Scientist: The target is a PEP-utilising enzyme mobile domain-containing protein from a candidate phylum of bacteria, and the sequence may be just one domain of it. The binder is an antibody Fv.
Target: MQQIKGFAGSQGSVTDIARVLLDINEIGKFEAGNILVTVSTSPQWTPIMRLASAIVTDIGGSLSHAAIVSREFGIPAVVGTKKATKTIKDGQKITVDGSKGIVYLS
Starting heavy and light chains: VH: EVQLVESGGGLVQPGGSLRLSCAASGFSISDYSIHWVRQAPGKGLEWVARIRPGSGSTRYADSVKGRFTISADTSKNTAYLQMNSLRAEDTAVYYCAKVDSDGAIPGLAVWGQGTLVTVSS VL: DIQMTQSPSSLSASVGDRVTITCRASQDLGGLDDNPVAWYQQKPGKAPKLLIYWASKLQSGVPSRFSGSGSGTDFTLTISSLQPEDFATYYCQQSTPFTITFGQGTKVEIK

Computed backbone of the complex, before any changes:
């Protein structure tokens, strides 16, 4: 079982389909409950984050937009993974452990 | 053409069981969530359950949790709702629905015609 | 769970009237502006038809007289000039990552 380590951005654990969005214009492939995998988030991403079951980012720490907003929404987040967007395939079933800061690939 | 067709509705006694089918065409259910939404006669819409076949993720409304099971058979491109321990208040038209093919979240853009379930002694 | 309360439960209006329907969520989802809210039209014997998503975005093929607005807990569907085909029941819907909740409906009747 391959895994990706990052920082614990927001506690909790969820398993669902990853959607790798490199550009906000790709939101058309996202459904409520998908796991958002992206480079970083900013305020323009907040509406889609509200529908995500978990957040995974390449960059950022505990004070990043992704981590702060995820804690506010009560959804798991793993941030600062460096390679999540290049390692996780769009449509892949993954498990995000925001408490441990680990993403498990299936 | 993207289409959902429900079947399996009918008359059943309280405590009985019934299985509904939602046959999809024009898209693969592996790529989307399938939702069940019901409507009691003269009443509003009530979300019942959702499955995401690609991950196996399921969710249920509290009113049906423990009694209903949503499932999917991707080889038949069909979702199912197994309804057990049926009660009079489960009487409704049952629709299956999904988001638009371009993911027009958070809306259910594609609906079937509905299938009537009547729970009566 | 989030409850969605629509107001009014019914209304009577004439062709050409401006109609406003409101929907109130029982809780704010963490104090941010946008909620994932949709609006539907349903005619007797038919499945619901999606009108609005993301609180304010118009679904393809829906006439521009329909508009949505709102944030936090309060959301509004407006029909700027009611047409004969708009007499129907309207529902709001909120989505979370896990669940969907509908309002109880607003019936729009001809005066």
């Amino acid at each position: 079982m391959q895994q990706i380590k990052g920082f614990a951005g927001s506690q909790g654990s969820v398993t669902d389909i990853a959607r790798v969005l490199l550009d906000i214009n790709e939101i058309g492939k996202f459904e409520a409950g998908n796991i958002l995998v992206t480079v970083s988030t900013s305020p323009q991403w907040t509406p889609i984050m509200r529908l995500a079951s978990a957040i995974v980012t390449d960059i950022g720490g505990s004070l990043s937009h992704a981590a702060i907003v995820s804690r506010e929404f009560g959804i798991p987040a793993v941030v600062g993974t460096k390679k999540a967007t290049k390692t996780i395939k769009d449509g892949q079933k993954i498990t995000v452990d925001g408490s441990k800061g680990i993403v498990y690939l299936s | 053409e993207v289409q959902l067709v429900e079947s399996g509705g009918g008359l059943v006694q309280p405590g009985g069981s019934l299985r509904l089918s939602c046959a999809a065409s024009g898209f693969s259910i592996s790529d989307y969530s399938i939702h069940w939404v019901r409507q009691a006669p003269g009443k509003g819409l009530e979300w019942v359950a959702r499955i995401r076949p690609g991950s196996g993720s399921t969710r249920y409304a509290d009113s049906v949790k423990g009694r209903f099971t949503i499932s999917a058979d991707t080889s038949k491109n069909t979702a199912y709702l197994q309804m057990n321990s049926l009660r009079a208040e489960d009487t409704a038209v049952y629709y299956c629905a999904k988001v638009d093919s371009d993911g027009a979240i958070p809306g259910l853009a594609v609906w079937g015609q509905g299938t009537l379930v009547t729970v009566s002694s | 769970d989030i409850q969605m309360t629509q107001s009014p439960s019914s209304l009577s209006a004439s062709v050409g009237d401006r109609v406003t329907i409101t929907c109130r969520a029982s809780q704010d989802l963490g104090g941010l502006d946008d909620n994932p809210v949709a609006w539907y039209q349903q005619k007797p014997g038919k499945a619901p038809k999606l009108l609005i998503y993301w609180a304010s975005k118009l679904q393809s093929g829906v006439p521009s007289r329909f508009s949505g607005s709102g944030s936090g807990t309060d959301f509004t569907l407006t029909i700027s000039s009611l047409q004969p085909e708009d007499f129907a029941t309207y529902y709001c819907q909120q989505s979370t990552p896990f669940t969907i909740t509908f309002g109880q409906g607003t019936k729009v009747e001809i005066k």
Where does the antibody sit?

Colleague: On a patch with two characters. The heavy chain covers a strand with Asp16 and Ile17 and a loop with Glu31, so it faces a good deal of negative charge. The light chain covers a helix with Pro47, Arg50 and Leu51, plus the nearby Ser53. Structures and outcomes alike are computed, inferred from how a structure prediction model judges the interface; nothing is measured. Residues are numbered straight along each chain, not by an antibody scheme.

Scientist: Categorise heavy-chain G103K/light-chain G30L, one swap in CDR-H3 and one in CDR-L1: affinity-enhancing, affinity-reducing, or affinity-neutral.

Colleague: Affinity-enhancing, by prediction, so both swaps enter the parent sequence. Heavy-chain Gly103 offers only a backbone hydrogen bond with target Gly28. Lys103 lies against Glu31, where opposite charges plausibly help, though it also sits near the like-charged Arg19. Light-chain Gly30 has no steady contact; Leu30 packs on Phe73 and its backbone hydrogen-bonds to Arg50. The two swaps share the credit.

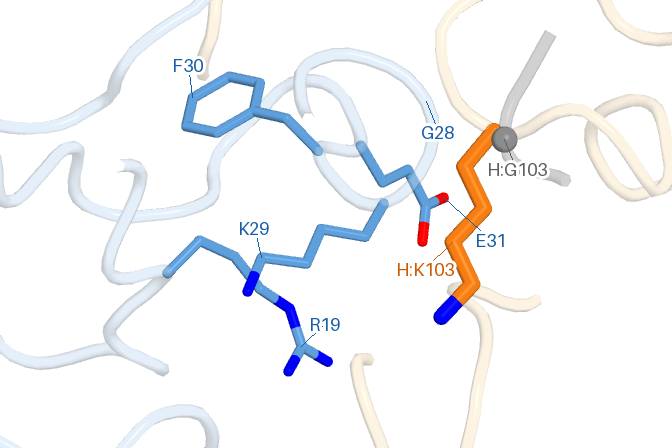
Heavy-chain G103K, with the old side chain in gray, the new one in orange and target residues Arg19, Gly28, Lys29, Phe30 and Glu31 in blue. The close-ups each come from a single predicted structure, whose polar contacts are dashed; some don't hold up in repeat predictions, and the text doesn't count them.

Scientist: Does the binder bind the target better with heavy-chain S55T/A104T? Ser55 is in CDR-H2, Ala104 in CDR-H3.

Colleague: No, far worse in the prediction, and the parent sequence stands. In the parent, Ser55 hydrogen-bonds to Asp16, packs on Asp16 and Ile17, and makes a backbone hydrogen bond to Lys93. Ala104 only grazes the target. The variant yields no reliable placement on the target, so its contacts can't be read. Perhaps Ser55 has little room for a bulkier side chain, but the pairing leaves that open.

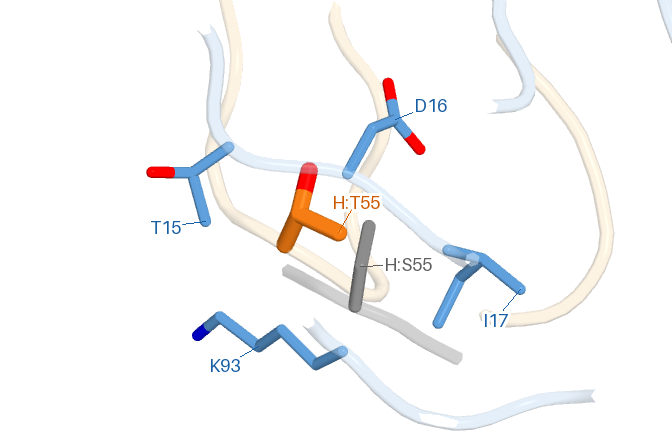
Heavy-chain S55T, shown with target residues Thr15, Asp16, Ile17 and Lys93.

Scientist: Would heavy-chain Y32K/S55K with light-chain L30V make the binder better? Tyr32 is in CDR-H1 and makes only slight contact with Glu31.

Colleague: Probably not; it looks far worse, and none of the three is kept. Again the model finds no dependable pose, so there are no new contacts to interpret. The parent's Ser55 contacts and light-chain Leu30's hold on Arg50 and Phe73 are all put at risk together. Lysine at 55 is much larger than serine, which may matter, but no single swap can be blamed.

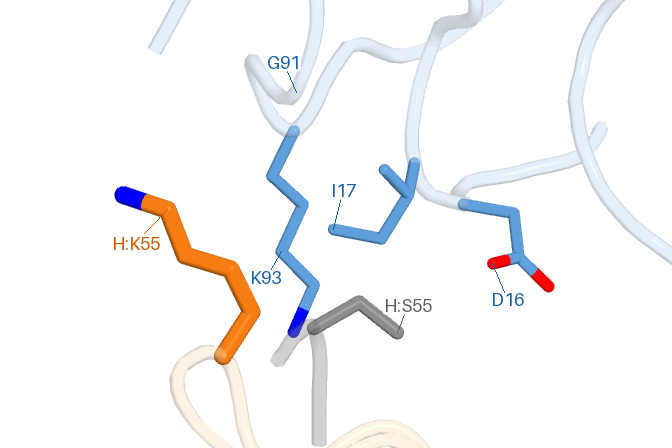
Heavy-chain S55K, shown with target residues Asp16, Ile17, Gly91 and Lys93.

Scientist: Rate heavy-chain G54Q, a lone CDR-H2 swap, as a modification to the binder's binding.

Colleague: Neutral, most likely, so Gly54 stays. Glycine hardly meets Ile17, while Gln54 packs on it. Elsewhere, heavy-chain Pro106 gains packing on Leu51. The added contact seems to bring no net benefit, perhaps because a polar side chain gains little from lying on a greasy one.

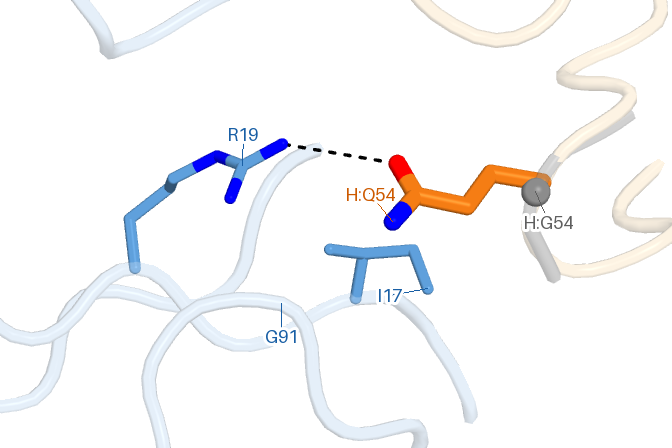
Heavy-chain G54Q, shown with target residues Ile17, Arg19 and Gly91.

Scientist: Before I put heavy-chain S33A on the order sheet, tell me: does it hurt binding to the target? Ser33, in CDR-H1, hydrogen-bonds to Glu31 through both its backbone and its side chain.

Colleague: No, the prediction is that it actually helps, and Ala33 joins the parent sequence. The backbone hydrogen bond to Glu31 remains and the side-chain one goes; heavy-chain Arg52 also loses its packing on Asp16. The contact list alone would not foretell a gain. One possible reason is that alanine avoids the cost of burying a polar hydroxyl.

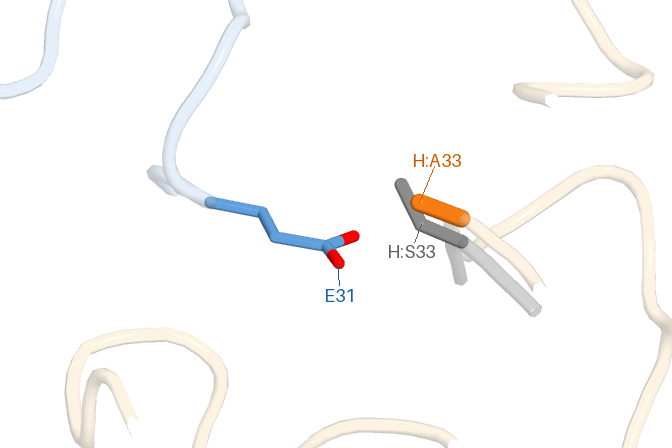
Heavy-chain S33A, shown with target residue Glu31.

Scientist: What does heavy-chain S57P with light-chain G31E/F98Y do to the binder's affinity for the target? That's one swap each in CDR-H2, CDR-L1 and CDR-L3.

Colleague: Lowers it, by prediction, and the parent sequence is unchanged. Ser57 hydrogen-bonds to Asp16; Pro57 can only pack there, having no hydroxyl. Neighbouring Ser55 also loses its hydrogen bond to Asp16 and its packing on Asp16 and Lys93. Light-chain Glu31 makes no steady contact. Tyr98 keeps the packing on Ser53 and adds a hydrogen bond to its backbone, which doesn't rescue the set. The individual shares are unknown.

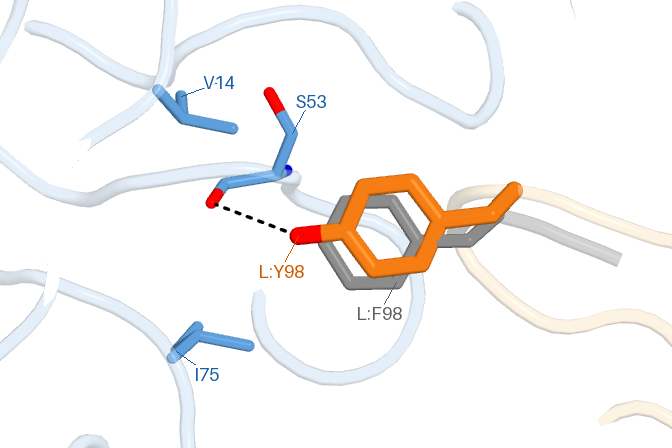
Light-chain F98Y, shown with target residues Val14, Ser53 and Ile75.

Scientist: Categorise heavy-chain S57T/light-chain S95T, in CDR-H2 and CDR-L3: affinity-enhancing, affinity-reducing, or affinity-neutral.

Colleague: Affinity-neutral in the prediction, and neither swap is carried forward. Thr57 keeps the hydroxyl's hydrogen bond to Asp16 and adds packing there. Light-chain Thr95 just reaches Ala32 and Leu51, where Ser95 has no steady contact. Heavy-chain Arg50 gains a salt bridge with Asp16, while Arg52 and Ser55 each lose some packing. The small gains and losses may simply cancel.

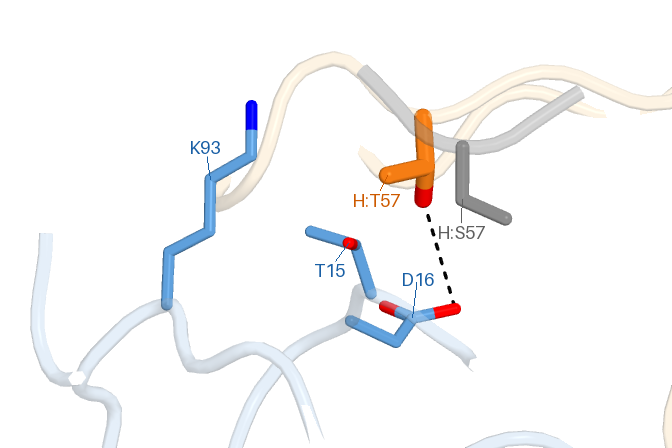
Heavy-chain S57T, shown with target residues Thr15, Asp16 and Lys93.

Scientist: Does the binder bind the target better with light-chain L30G/F98Y? The first swap restores the starting glycine.

Colleague: No, it's predicted to be worse, so Leu30 and Phe98 stay. Gly30 gives up the packing on Phe73 and the backbone hydrogen bond to Arg50, although light-chain Asp34 picks up a backbone hydrogen bond to that same arginine. Tyr98 again adds a hydrogen bond to the backbone of Ser53. Either swap could be responsible.

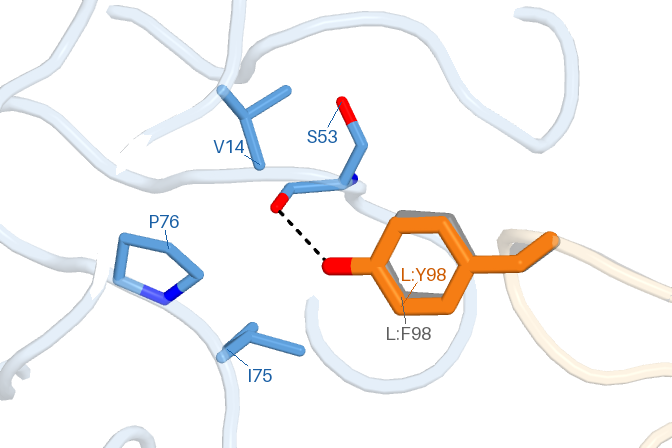
Light-chain F98Y, shown with target residues Val14, Ser53, Ile75 and Pro76.

Scientist: Would heavy-chain D102N with light-chain L30G/S95T make the binder better? Asp102 is in CDR-H3, just touching Gly28.

Colleague: Probably, yes, and all three swaps enter the parent sequence, returning light-chain position 30 to glycine. The contacts don't explain the gain: Asn102 touches Gly28 as lightly as Asp102 does, Thr95 adds only faint contact, and Gly30 loses what Leu30 had. Asp34 again gains its backbone hydrogen bond to Arg50. D102N removes a negative charge, but it isn't tested alone, so the credit stays shared.

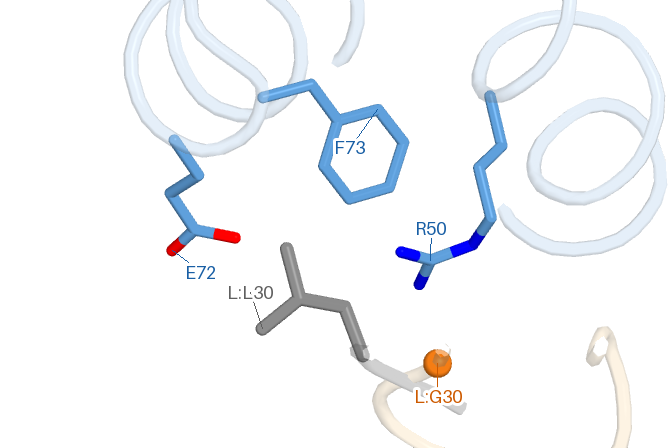
Light-chain L30G, shown with target residues Arg50, Glu72 and Phe73.

Scientist: Rate heavy-chain G54Q/S57T, both in CDR-H2, as a modification to the binder's binding.

Colleague: Neutral, most likely; the parent sequence keeps Gly54 and Ser57. Gln54 packs on Ile17 and hydrogen-bonds to Arg19 and to the backbone of Gly91. Thr57 holds its hydrogen bond to Asp16. Light-chain Pro36 loses packing on Leu51. New polar contacts may only replace hydrogen bonds to water, which would leave little net gain.

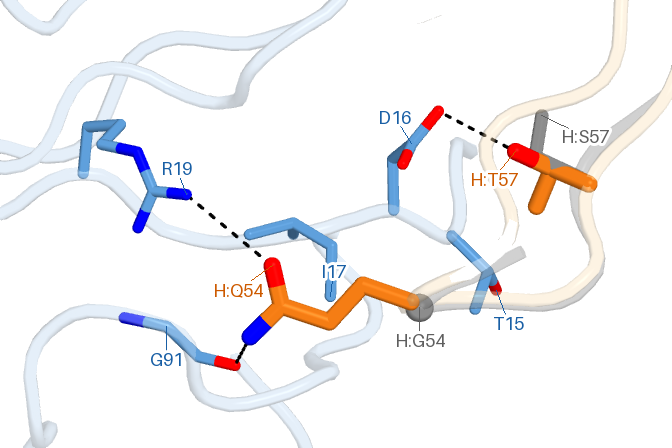
Heavy-chain G54Q and S57T, shown with target residues Thr15, Asp16, Ile17, Arg19 and Gly91.

Scientist: Before I put heavy-chain G54Q by itself on the order sheet, now in the updated parent, tell me: does it hurt binding to the target?

Colleague: No, the prediction is essentially neutral, and glycine remains. Gln54 packs on Ile17 and hydrogen-bonds to the backbone of Gly91, this time without reaching Arg19. The same trade with water could explain why it earns nothing.

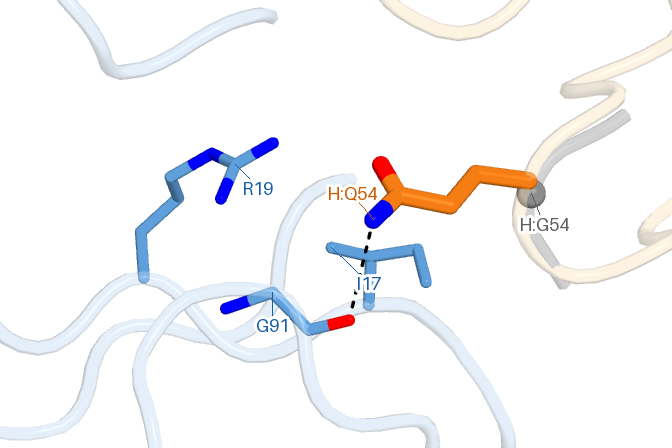
Heavy-chain G54Q in the updated parent, shown with target residues Ile17, Arg19 and Gly91.

Scientist: What does heavy-chain G54Q/S57T with light-chain T99S do to the binder's affinity for the target? Thr99 is in CDR-L3.

Colleague: Nothing meaningful; predicted affinity holds steady, and the parent sequence does too. Gln54 regains the hydrogen bond to Arg19 alongside the one to Gly91, and Thr57 keeps Asp16. Light-chain position 99 has no steady contact as threonine or serine, so little is expected from it. Arg52 loses its packing on Gly33.

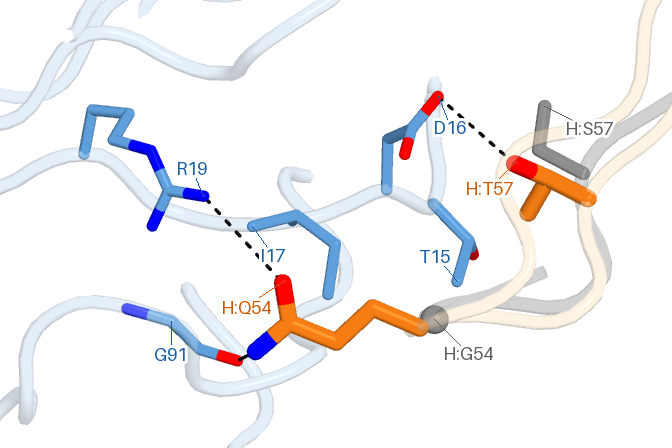
Heavy-chain S57T and G54Q, shown with target residues Thr15, Asp16, Ile17, Arg19 and Gly91.

Scientist: Categorise heavy-chain V99T, a single CDR-H3 swap: affinity-enhancing, affinity-reducing, or affinity-neutral.

Colleague: Affinity-reducing, and by a large margin in the prediction, so Val99 stays. Valine packs on Glu31; Thr99, nearly the same size, hydrogen-bonds to it instead. With size so similar, the likely culprit is polarity: this spot seems to need a greasy side chain, and one hydrogen bond doesn't repay its loss.

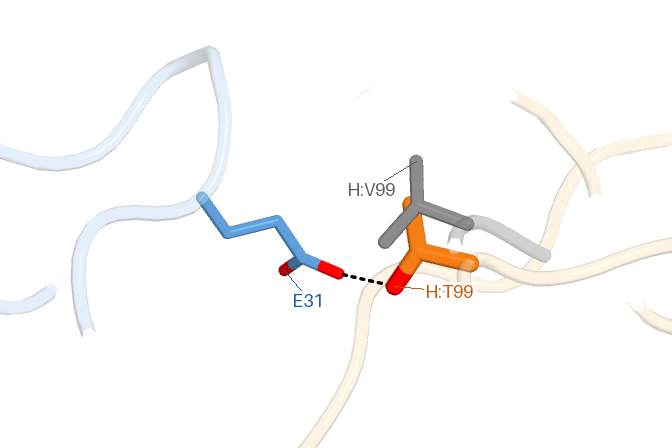
Heavy-chain V99T, shown with target residue Glu31.

Scientist: Does the binder bind the target better with heavy-chain G54Q/light-chain L32D? Leu32 is in CDR-L1.

Colleague: No, about the same by prediction, and neither swap is adopted. Gln54 makes its usual contacts with Ile17 and the backbone of Gly91. Light-chain position 32 has no steady target contact before or after, which fits the lack of effect even from a new negative charge.

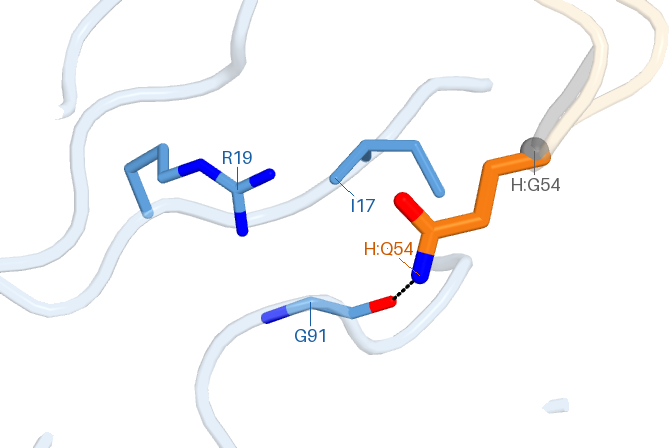
Heavy-chain G54Q from the pair with light-chain L32D, shown with target residues Ile17, Arg19 and Gly91.

Scientist: Would heavy-chain G54Y/S55T make the binder better?

Colleague: Probably not; it looks far worse, and the parent sequence stands. Tyr54 packs on Ile17, but Thr55 loses the hydrogen bond to Asp16 and the backbone one to Lys93, keeping only packing on Ile17 and Lys93. Ser57 loses its hydrogen bond to Asp16 as well, and light-chain Asp34 loses a salt bridge with Arg50. Added bulk here may disturb the fit, though the two swaps can't be separated.

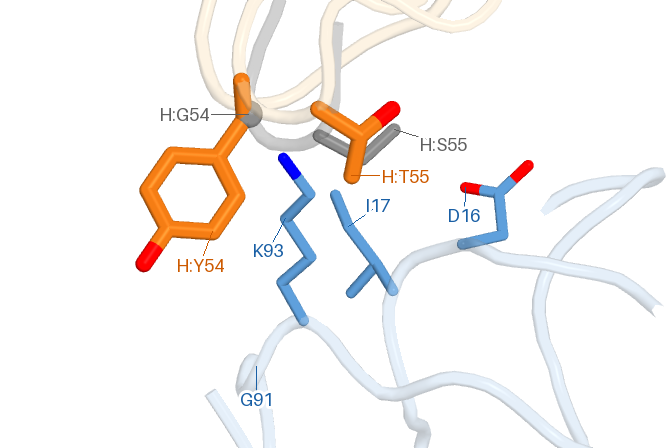
Heavy-chain S55T and G54Y, shown with target residues Asp16, Ile17, Gly91 and Lys93.

Scientist: Rate heavy-chain G54Q/S57T/S101E as a modification to the binder's binding. Ser101, in CDR-H3, has no steady contact.

Colleague: Neutral, most likely, so nothing changes in the parent sequence. Glu101 only brushes Gly28, too slight a contact to expect much from. Gln54 and Thr57 make their familiar polar contacts, and Ser55 loses packing on Asp16.

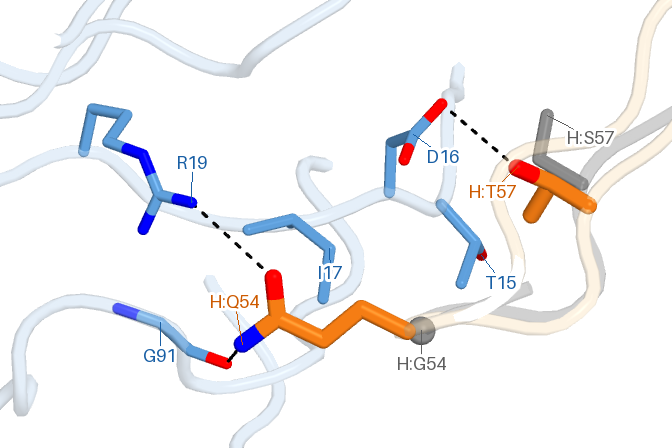
Heavy-chain S57T and G54Q from the triple variant, shown with target residues Thr15, Asp16, Ile17, Arg19 and Gly91.

Scientist: Before I put heavy-chain S57T alone on the order sheet, tell me: does it hurt binding to the target?

Colleague: No, it's predicted to be essentially neutral, and Ser57 is retained. Both side chains carry a hydroxyl that hydrogen-bonds to Asp16, which probably matters more than threonine's extra packing.

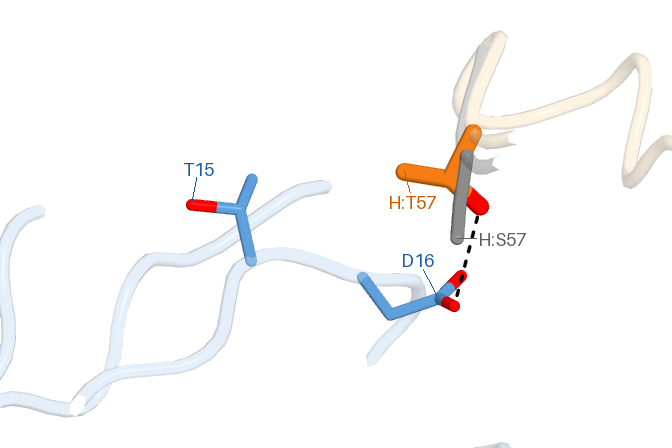
Heavy-chain S57T as a single swap, shown with target residues Thr15 and Asp16.

Scientist: What does heavy-chain A33S, which restores the starting serine, do to the binder's affinity for the target?

Colleague: Lowers it, in the prediction, so Ala33 stays. Ser33 recovers the side-chain hydrogen bond to Glu31, but Arg52 loses its salt bridge with that residue and Ser55 loses packing on Lys93. This mirrors S33A and again suggests that a hydroxyl here costs more than it returns.

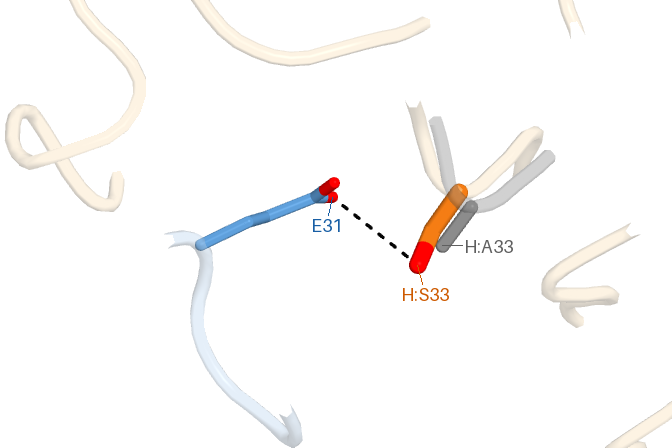
Heavy-chain A33S, shown with target residue Glu31.

Scientist: Which sequence stands at the end?

Colleague: The parent that carries heavy-chain A33, N102 and K103 and light-chain T95, with glycine back at light-chain position 30. It's predicted to be far better than the start.
Final heavy and light chains: VH: EVQLVESGGGLVQPGGSLRLSCAASGFSISDYAIHWVRQAPGKGLEWVARIRPGSGSTRYADSVKGRFTISADTSKNTAYLQMNSLRAEDTAVYYCAKVDSNKAIPGLAVWGQGTLVTVSS VL: DIQMTQSPSSLSASVGDRVTITCRASQDLGGLDDNPVAWYQQKPGKAPKLLIYWASKLQSGVPSRFSGSGSGTDFTLTISSLQPEDFATYYCQQTTPFTITFGQGTKVEIK

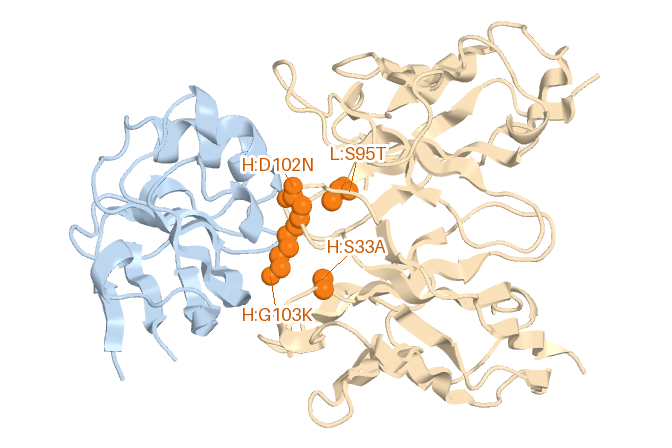
The whole final complex, with the target in pale blue, the binder in pale orange and the side chains that differ from the start as orange spheres.

Scientist: So what does this target want from a binder?

Colleague: On the heavy chain, the predictions favor a small alanine at 33, a greasy valine at 99 and serine at 55, where every variant with threonine or lysine falls far behind, though always with other swaps alongside. Position 57 wants a hydroxyl: serine and threonine serve equally, while proline appears only in a losing combination. Position 54 tolerates glutamine without reward. Arg52, never varied, bridges Asp16 and Glu31, so its positive charge suits that acidic patch. Lys103 fits the same logic, but its gain is shared with another swap.

On the light chain, Pro36, Trp54 and Pro97 give the helix around Pro47 and Leu51 greasy surfaces; they are untested but worth keeping. Phe98 looks safer than tyrosine, which appears only in two losing combinations. Position 30 remains unresolved.

What to avoid is bulk at heavy-chain 55 and polarity at 33 or 99 added just to win a hydrogen bond. Here, more contacts don't reliably mean stronger predicted binding.